Fitting a nanobody to a Clostridiales cysteine hydrolase

How does a binder grip a surface where greasy side chains, exposed backbone and charged groups lie side by side? This site on a cysteine hydrolase from a Clostridiales bacterium combines a largely hydrophobic strand with polar loops and part of a helix. Covering nonpolar atoms is generally favorable, but any polar group buried with them needs a partner to replace the water it loses.

The target sequence is: MPKTAMLVVDMQNALILEHPYDEKRLIKTISQMEKICRDKGIEVIFIRHEDNTLVPGENGFEIYSQVAPKNGEMIINKKYNSAFRKTGLHEYLKEQGVERLIITGMQTDFCVDATIKVAFELGYDVIVPRGGHTTFDNRYLSGEELYHYYSYEIWNHRYAQVMSVDHIEEIL

The starting nanobody is: QVQLQESGGGLVQPGGSLRLSCAASGSDFSESAFGWYRQPPGKQREWVATINSKGRTIYADSVKGRFAISRDNAKNTVYLQMNDLKPEDTAVYYCNADPGDGSSWGQGTQVTVSS

Predicted structure:
């Protein structure tokens, strides 16, 4: 079985409290995956984005309490869309022999998309839990349309395997 | 519920070294991850390094290879060893527990790198 880690991308208060598409399903899905991973000894790694509005020391920067790190789990901060860019994440994962990533969080069309595609190009097997990512409406598409488009037209069978939480639990 | 006190800052020439300390009080030091952050003059606070409860470390790209974060669970203390200091490292340095309550930051410790 490939050694696996879970990434929880940018589940920060400032974003969640703006009510992205289906945020209740997102929080439930990520919470369920975190528990499954923790119960199986799979590391859960948290990514926080820093920018002009997401500033360390402010409440909006911190990870939403219902999906927050436990027991001193690793937190990595980033300034670019991909969780890999200038963060040391790849080196951290390689040192531990990680070959497969479960990627969750927000935003579907920004940080999650960039992180999935870089992970794929770096040679990781990528799993995306159904309901495990979201985004906001933009001027072209709704958050719902973006969720489905990226999940099933862009990622699935091209960069990642999009799977139910129950199926993921069976193969871990 | 970890209370944190930073110390060890000072004035140093470029290329010099400093060791910062973060004394923690509270019941769950060994169960927590810790981060070092800094606020350069006129800029917002930015992340520097993290150490998890198992002692694994990760660094911001700007300090990788020059700084080393460590912990001493017996002394409830987190350290930041800063080597090959540069003028752009000038900042107030803060430590914080992760997950903390997001707002329990100490006063920090000033590091000034100047010739």

All structures and binding outcomes here are computer predictions, and none comes from an experiment. Residues are numbered sequentially along each chain, not by an antibody scheme. Mutations are always in the nanobody, and each variant is built from and compared with the best design so far.

1. Q: In CDR1, Glu31 forms a backbone hydrogen bond with the target's Gly72, which Ser32 just grazes. What does E31M+S32D do? A: Predicted binding is far weaker, and the pair is dropped. The variant has no reliable modelled pose, so its contacts cannot be read. A new carboxylate beside the target's loop could be costly, but neither mutation can be singled out.

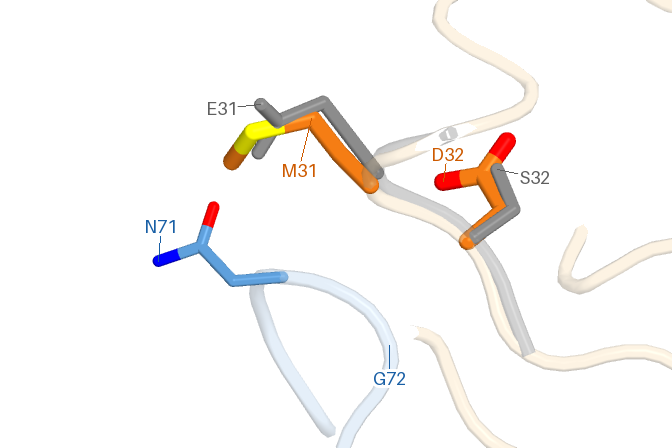
E31M+S32D near target Asn71 and Gly72, laid onto the earlier pose, with old side chains gray, new ones orange and target residues blue. Here and below, any dashes link polar atoms that lie close in one sampled model; the text counts only contacts that most of the models share.

2. Q: Ile58 in CDR2 rests against the target's Met74, Ile76, Thr87 and Gly88. How does E31A+I58N fare, changing both it and the Glu31 that bonds to target Gly72? A: Predicted affinity falls sharply, and both mutations are discarded. Again the binder's placement is uncertain. Alanine can still make a backbone bond, so the likelier culprit is a polar asparagine on a hydrophobic patch.

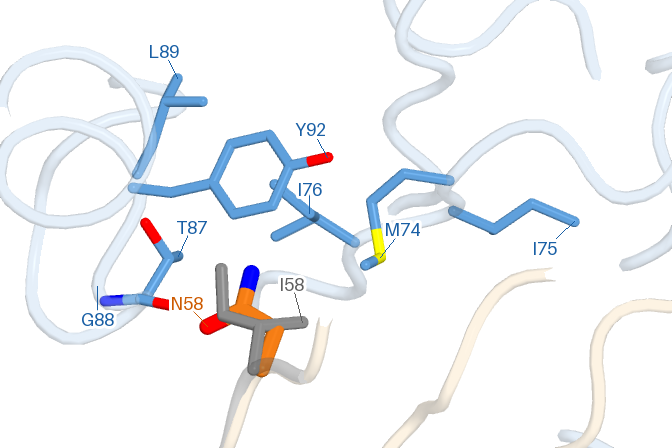
I58N, laid onto the earlier pose, near target Met74, Ile76, Thr87, Gly88 and Tyr92.

3. Q: Gly102 in CDR3 makes no lasting contact with the target. What happens with G102K? A: The mutation is predicted to improve binding and is kept. Lys102 also stays clear of the target. Elsewhere, the binder's Tyr37 gains a hydrogen bond to target Asn77, while its Pro99 eases away from target Pro69. The effect may be indirect, since replacing glycine narrows the shapes a loop can take.

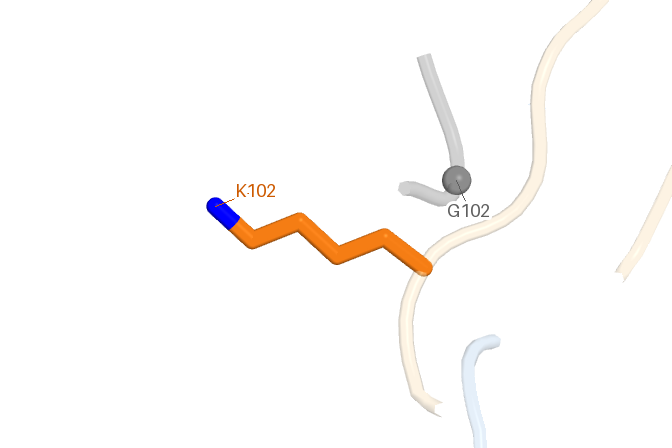
G102K, with the old binder laid onto the new pose and no target residue close enough to draw.

4. Q: Tyr59 in CDR2 only brushes the target's Thr87 and Gly88. What comes of Y59K? A: Predicted binding is stronger, so the lysine is carried forward. It skims target Thr87 and forms no salt bridge, leaving the gain unexplained by direct contacts.

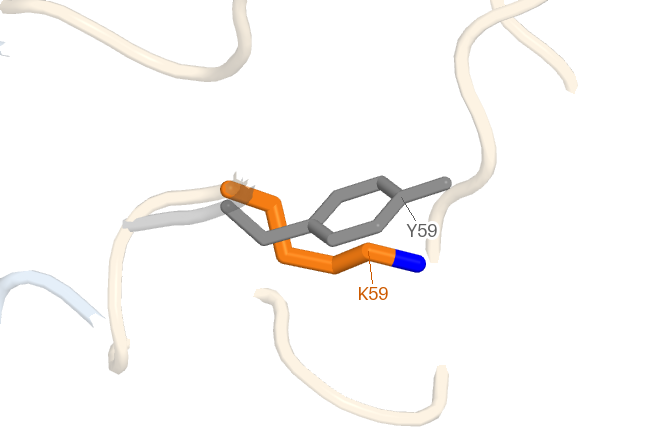
Y59K, with no target residue close enough to draw.

5. Q: Ser32 grazes target Gly72, and Thr57 lies at the fringe of target Met74 and Tyr92. What is the effect of the bulkier S32Y+T57L? A: The pair is predicted to impair binding and is set aside. Tyr32 reaches target Asn71, while Leu57 remains as peripheral as the threonine was. The contacts do not account for the decline, but they show that an added contact is no guarantee of a better design.

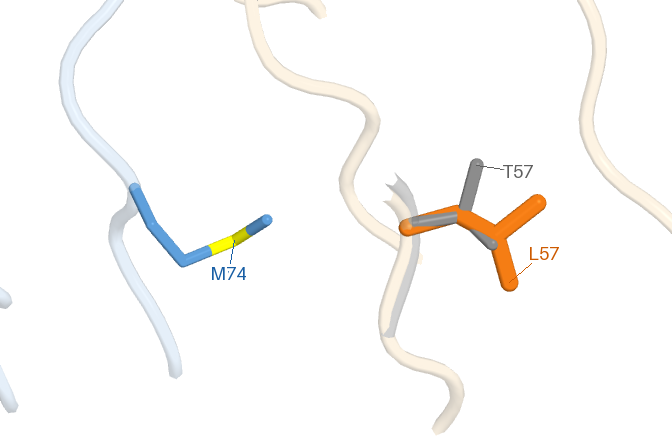
T57L beside target Met74.

6. Q: In CDR3, Pro99 lightly touches target Pro69, and Gly100 lightly touches target Ala68 and Pro69. How does P99F+G100L turn out? A: It is predicted to destabilize the complex severely, and neither mutation stays. Phe99 only skims target Asn71, and Leu100 gets no more grip than glycine had. The loop probably carries two large hydrophobic groups without burying them against the target, and it may also miss glycine's flexibility.

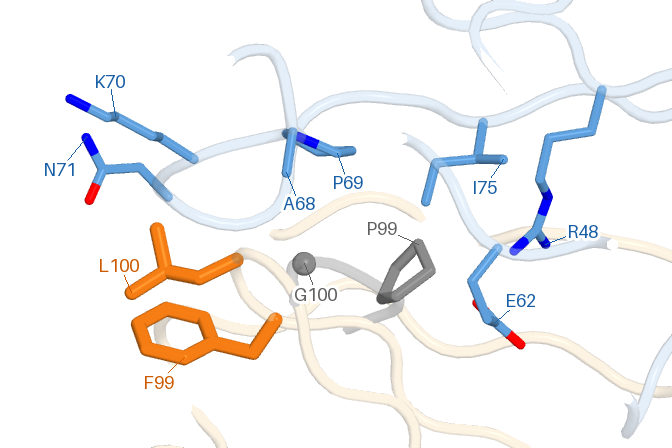
P99F+G100L near target Ala68, Pro69, Lys70 and Asn71.

7. Q: Phe34 in CDR1 has no persistent contact with the target. Does F34M make a difference? A: Predicted affinity falls, so phenylalanine remains. Met34 does not engage the target either. This position usually points into a nanobody's core, so the ring may help support the binding loops.

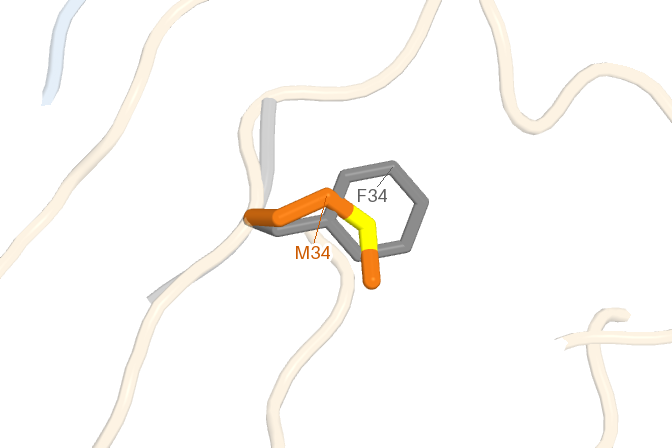
F34M, with no target residue near enough to appear.

8. Q: Asn52 in CDR2 lies against target Met74 and hydrogen-bonds to target Tyr92. What follows from N52E? A: Predicted binding is much weaker, and the mutation is rejected. No trustworthy pose emerges. Glutamate is longer, lacks the amide's hydrogen-bond donor and would bring negative charge near the target's Glu43 and Glu73, any of which could spoil the fit.

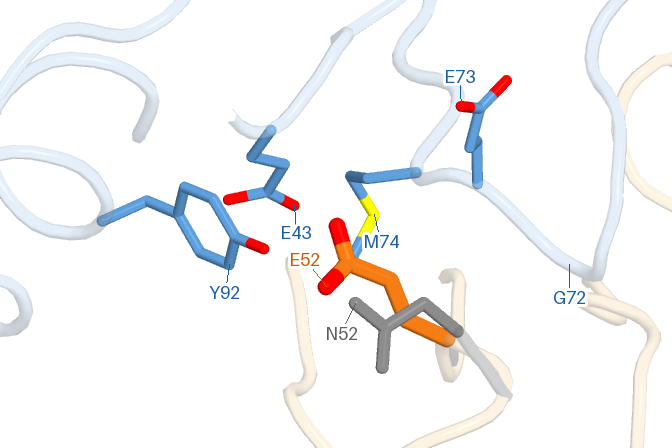
N52E, laid onto the earlier pose, among target Glu43, Gly72, Glu73, Met74 and Tyr92.

9. Q: Ser32 still grazes target Gly72. Asp98 in CDR3 began with a salt bridge to target Arg48 but by now has no stable contact. What does S32L+D98Q do? A: The pair is predicted to stabilize the complex, and both are adopted. Leu32 settles against target Asn71, while Gln98 hydrogen-bonds to target Arg48 and leans on Ile75. The binder's Thr50 loses its packing with target Ile75, and its Ser53 loses a hydrogen bond to the target's Asn71 backbone. The longer side chains plausibly gain more than is lost, though their shares cannot be separated.

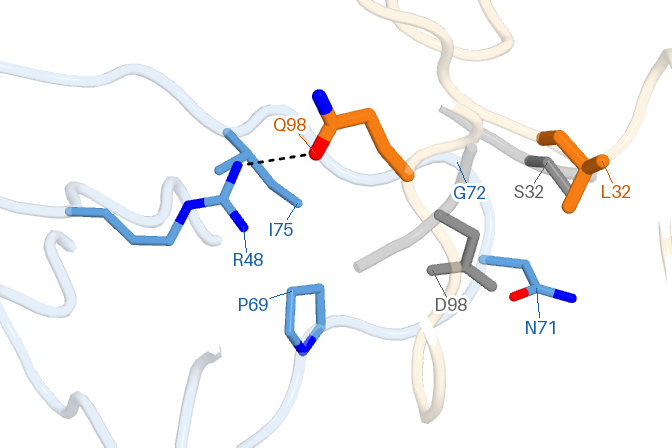
S32L+D98Q with target Arg48, Asn71, Gly72 and Ile75.

10. Q: Lys59 skims target Thr87, and Gln98 engages target Arg48 and Ile75. What about K59Y+Q98N? A: Predicted affinity drops, so Lys59 and Gln98 stay. Tyr59 is equally marginal at target Thr87. Asn98, one methylene shorter than glutamine, still meets target Ile75 but makes no bond to Arg48. That lost reach may matter, although the variant also undoes the earlier gain from Y59K.

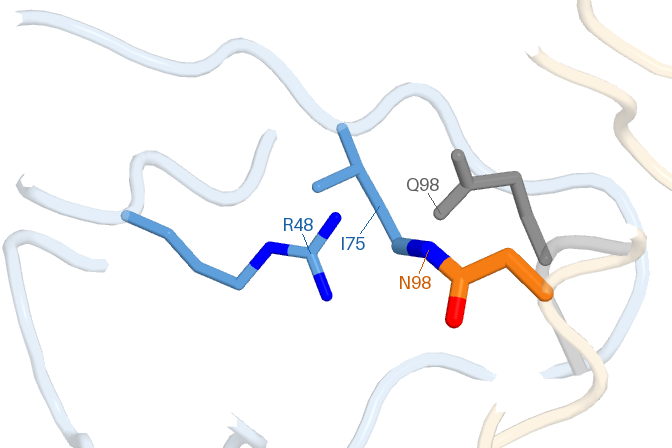
Q98N beside target Arg48 and Ile75.

11. Q: The backbone of Gly100 now hydrogen-bonds to target Asn71. How does G100F compare? A: It is predicted to impair binding and goes no further. Phe100 lies against target Lys70, but the bond to Asn71 disappears. Glycine may permit a backbone shape that larger residues resist, which would also fit the earlier variant containing Leu100.

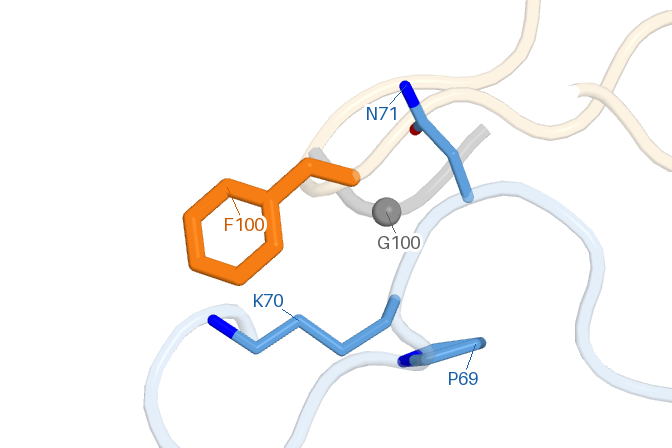
G100F near target Pro69, Lys70 and Asn71.

12. Q: Pro99 makes only glancing contact with target Pro69 and Asn71. What is the result of P99E? A: Predicted affinity rises, and glutamate joins the best design so far. Glu99 merely brushes target Asn71, so no new bond explains the gain. A charged side chain may suit a water-exposed position better than proline or the phenylalanine tried earlier.

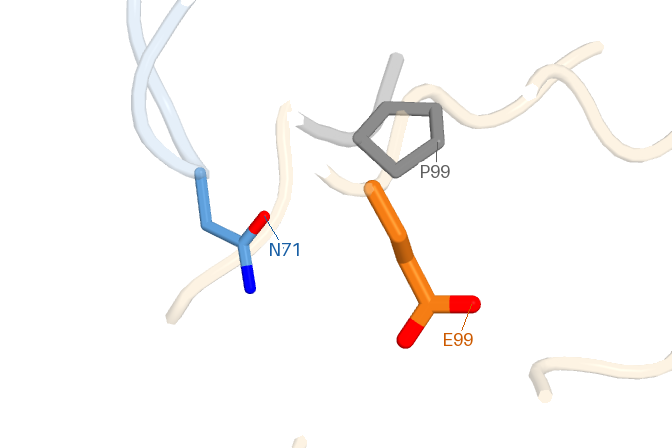
P99E next to target Asn71.

13. Q: Glu31 holds target Gly72 backbone to backbone. What does the neutralizing E31Q do? A: Predicted binding is essentially unchanged, and Glu31 is retained. Gln31 makes the same hydrogen bond, suggesting that the main chain matters here more than the charge.

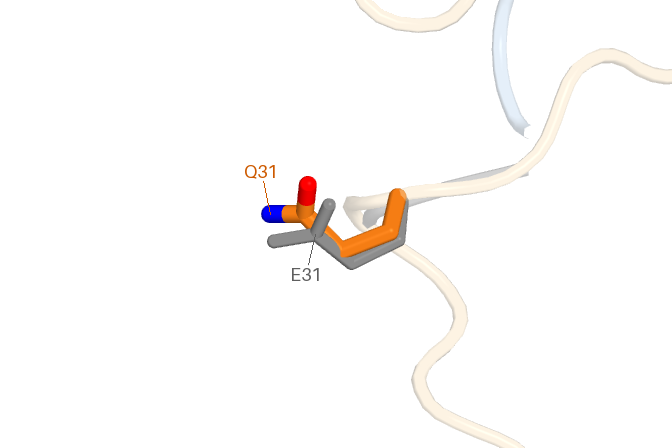
E31Q, with no target residue close enough to draw.

14. Q: Thr57 remains at the edge of target Met74 and Tyr92, while Ile58 nestles among target Met74, Ile76, Gly88, Leu89 and Tyr92. How does T57Y+I58Y fare? A: Predicted binding weakens greatly, and the pair is abandoned. Tyr57 stays peripheral. Tyr58 hydrogen-bonds to the backbone of target Thr87 and Gly88 but gives up Met74, Leu89 and Tyr92. The binder's Trp47, Ser53 and Asp61 also lose interactions with target Ile76, Gly72 and Lys86, respectively. The ring at 58 may be too large for this spot, though Tyr57 could share the blame.

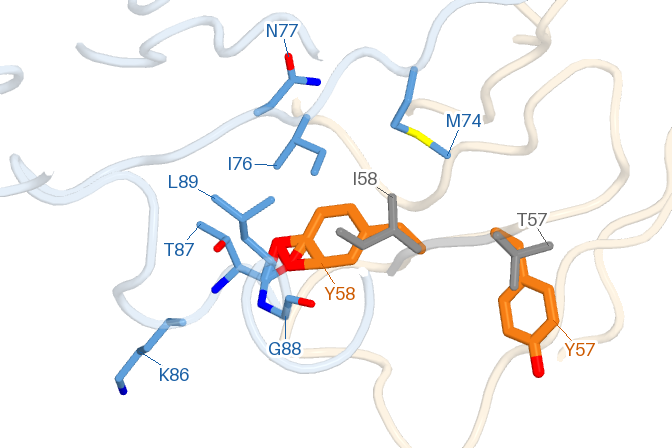
T57Y+I58Y near target Met74, Ile76, Thr87, Gly88 and Leu89.

15. Q: Leu32 rests on target Asn71, and Ile58 sits in that same hydrophobic patch. What happens with the more polar L32Q+I58E? A: The complex is predicted to be much less stable, so neither is kept. Gln32 leaves target Asn71. Glu58 keeps most of the patch and bonds to the target's Gly88 backbone, but loses Leu89. The binder's Asp61 and Gly100 lose hydrogen bonds to target Lys86 and Asn71, and its Lys64 loses a salt bridge to target Glu91. Burying a carboxylate probably costs more than its new bond repays, although the change at 32 may contribute.

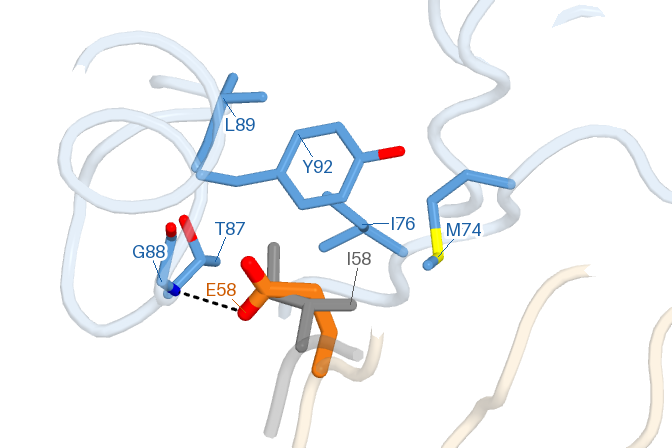
I58E among target Met74, Ile76, Gly88, Leu89 and Tyr92.

16. Q: Asp101 in CDR3 sits against target Ser65. What does D101N bring? A: Predicted affinity holds about level, and aspartate stays. Asn101 keeps the contact and adds a hydrogen bond to the backbone of target Ile63. That bond may simply replace one with water, for little net gain.

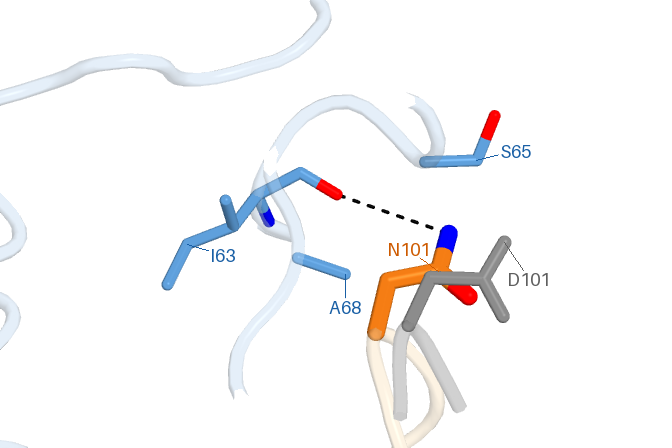
D101N near target Ile63, Ser65 and Ala68.

The best design overall is variant 12, carrying S32L+Y59K+D98Q+P99E+G102K. Its predicted binding is far stronger than that of the starting nanobody, and its interface is modelled with confidence.

Its sequence is: QVQLQESGGGLVQPGGSLRLSCAASGSDFSELAFGWYRQPPGKQREWVATINSKGRTIKADSVKGRFAISRDNAKNTVYLQMNDLKPEDTAVYYCNAQEGDKSSWGQGTQVTVSS

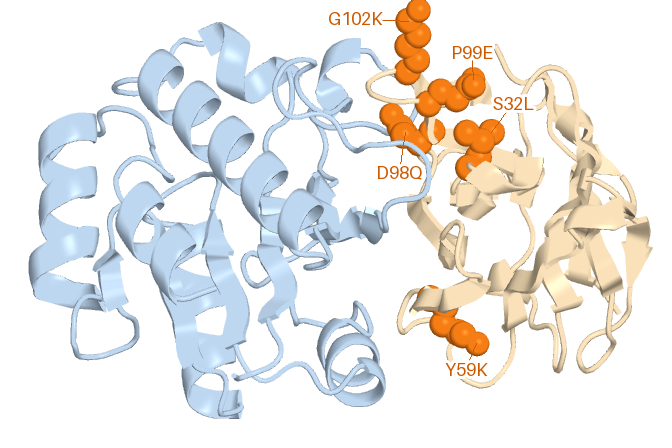
The final complex, with the target pale blue, the binder pale orange and side chains that differ from the start as orange spheres.

What does this target want? The predictions favor a medium-sized hydrophobic side chain, isoleucine, at binder position 58, against target Met74, Ile76, Leu89 and Tyr92. Every variant with asparagine, tyrosine or glutamate there fares far worse, though each carries a second mutation. Nearby, they favor the neutral amide of Asn52 over glutamate for bonding to target Tyr92.

Along the target's Asn71 and Gly72, the modelled interface relies on backbone bonds from binder positions 31, 53 and 100, with glycine preferred at 100. Leu32 and Gln98 are favored as a pair, covering target Asn71 and Ile75, though the Gln98 bond to target Arg48 is not seen in the final model. Binder residues that were never varied supply much of the rest: Tyr37, Trp47 and Thr50 meet the target's strands, Arg56 lies along its helix, and Glu46 and Lys64 pair with its Lys79 and Glu91.

Away from close contact, the predictions favor keeping Phe34 and placing lysine at 59 and 102 and glutamate at 99, for reasons the contacts leave open. They argue against bulky hydrophobic residues at 99 and 100, and against trading well-fitted nonpolar contact for extra hydrogen bonds.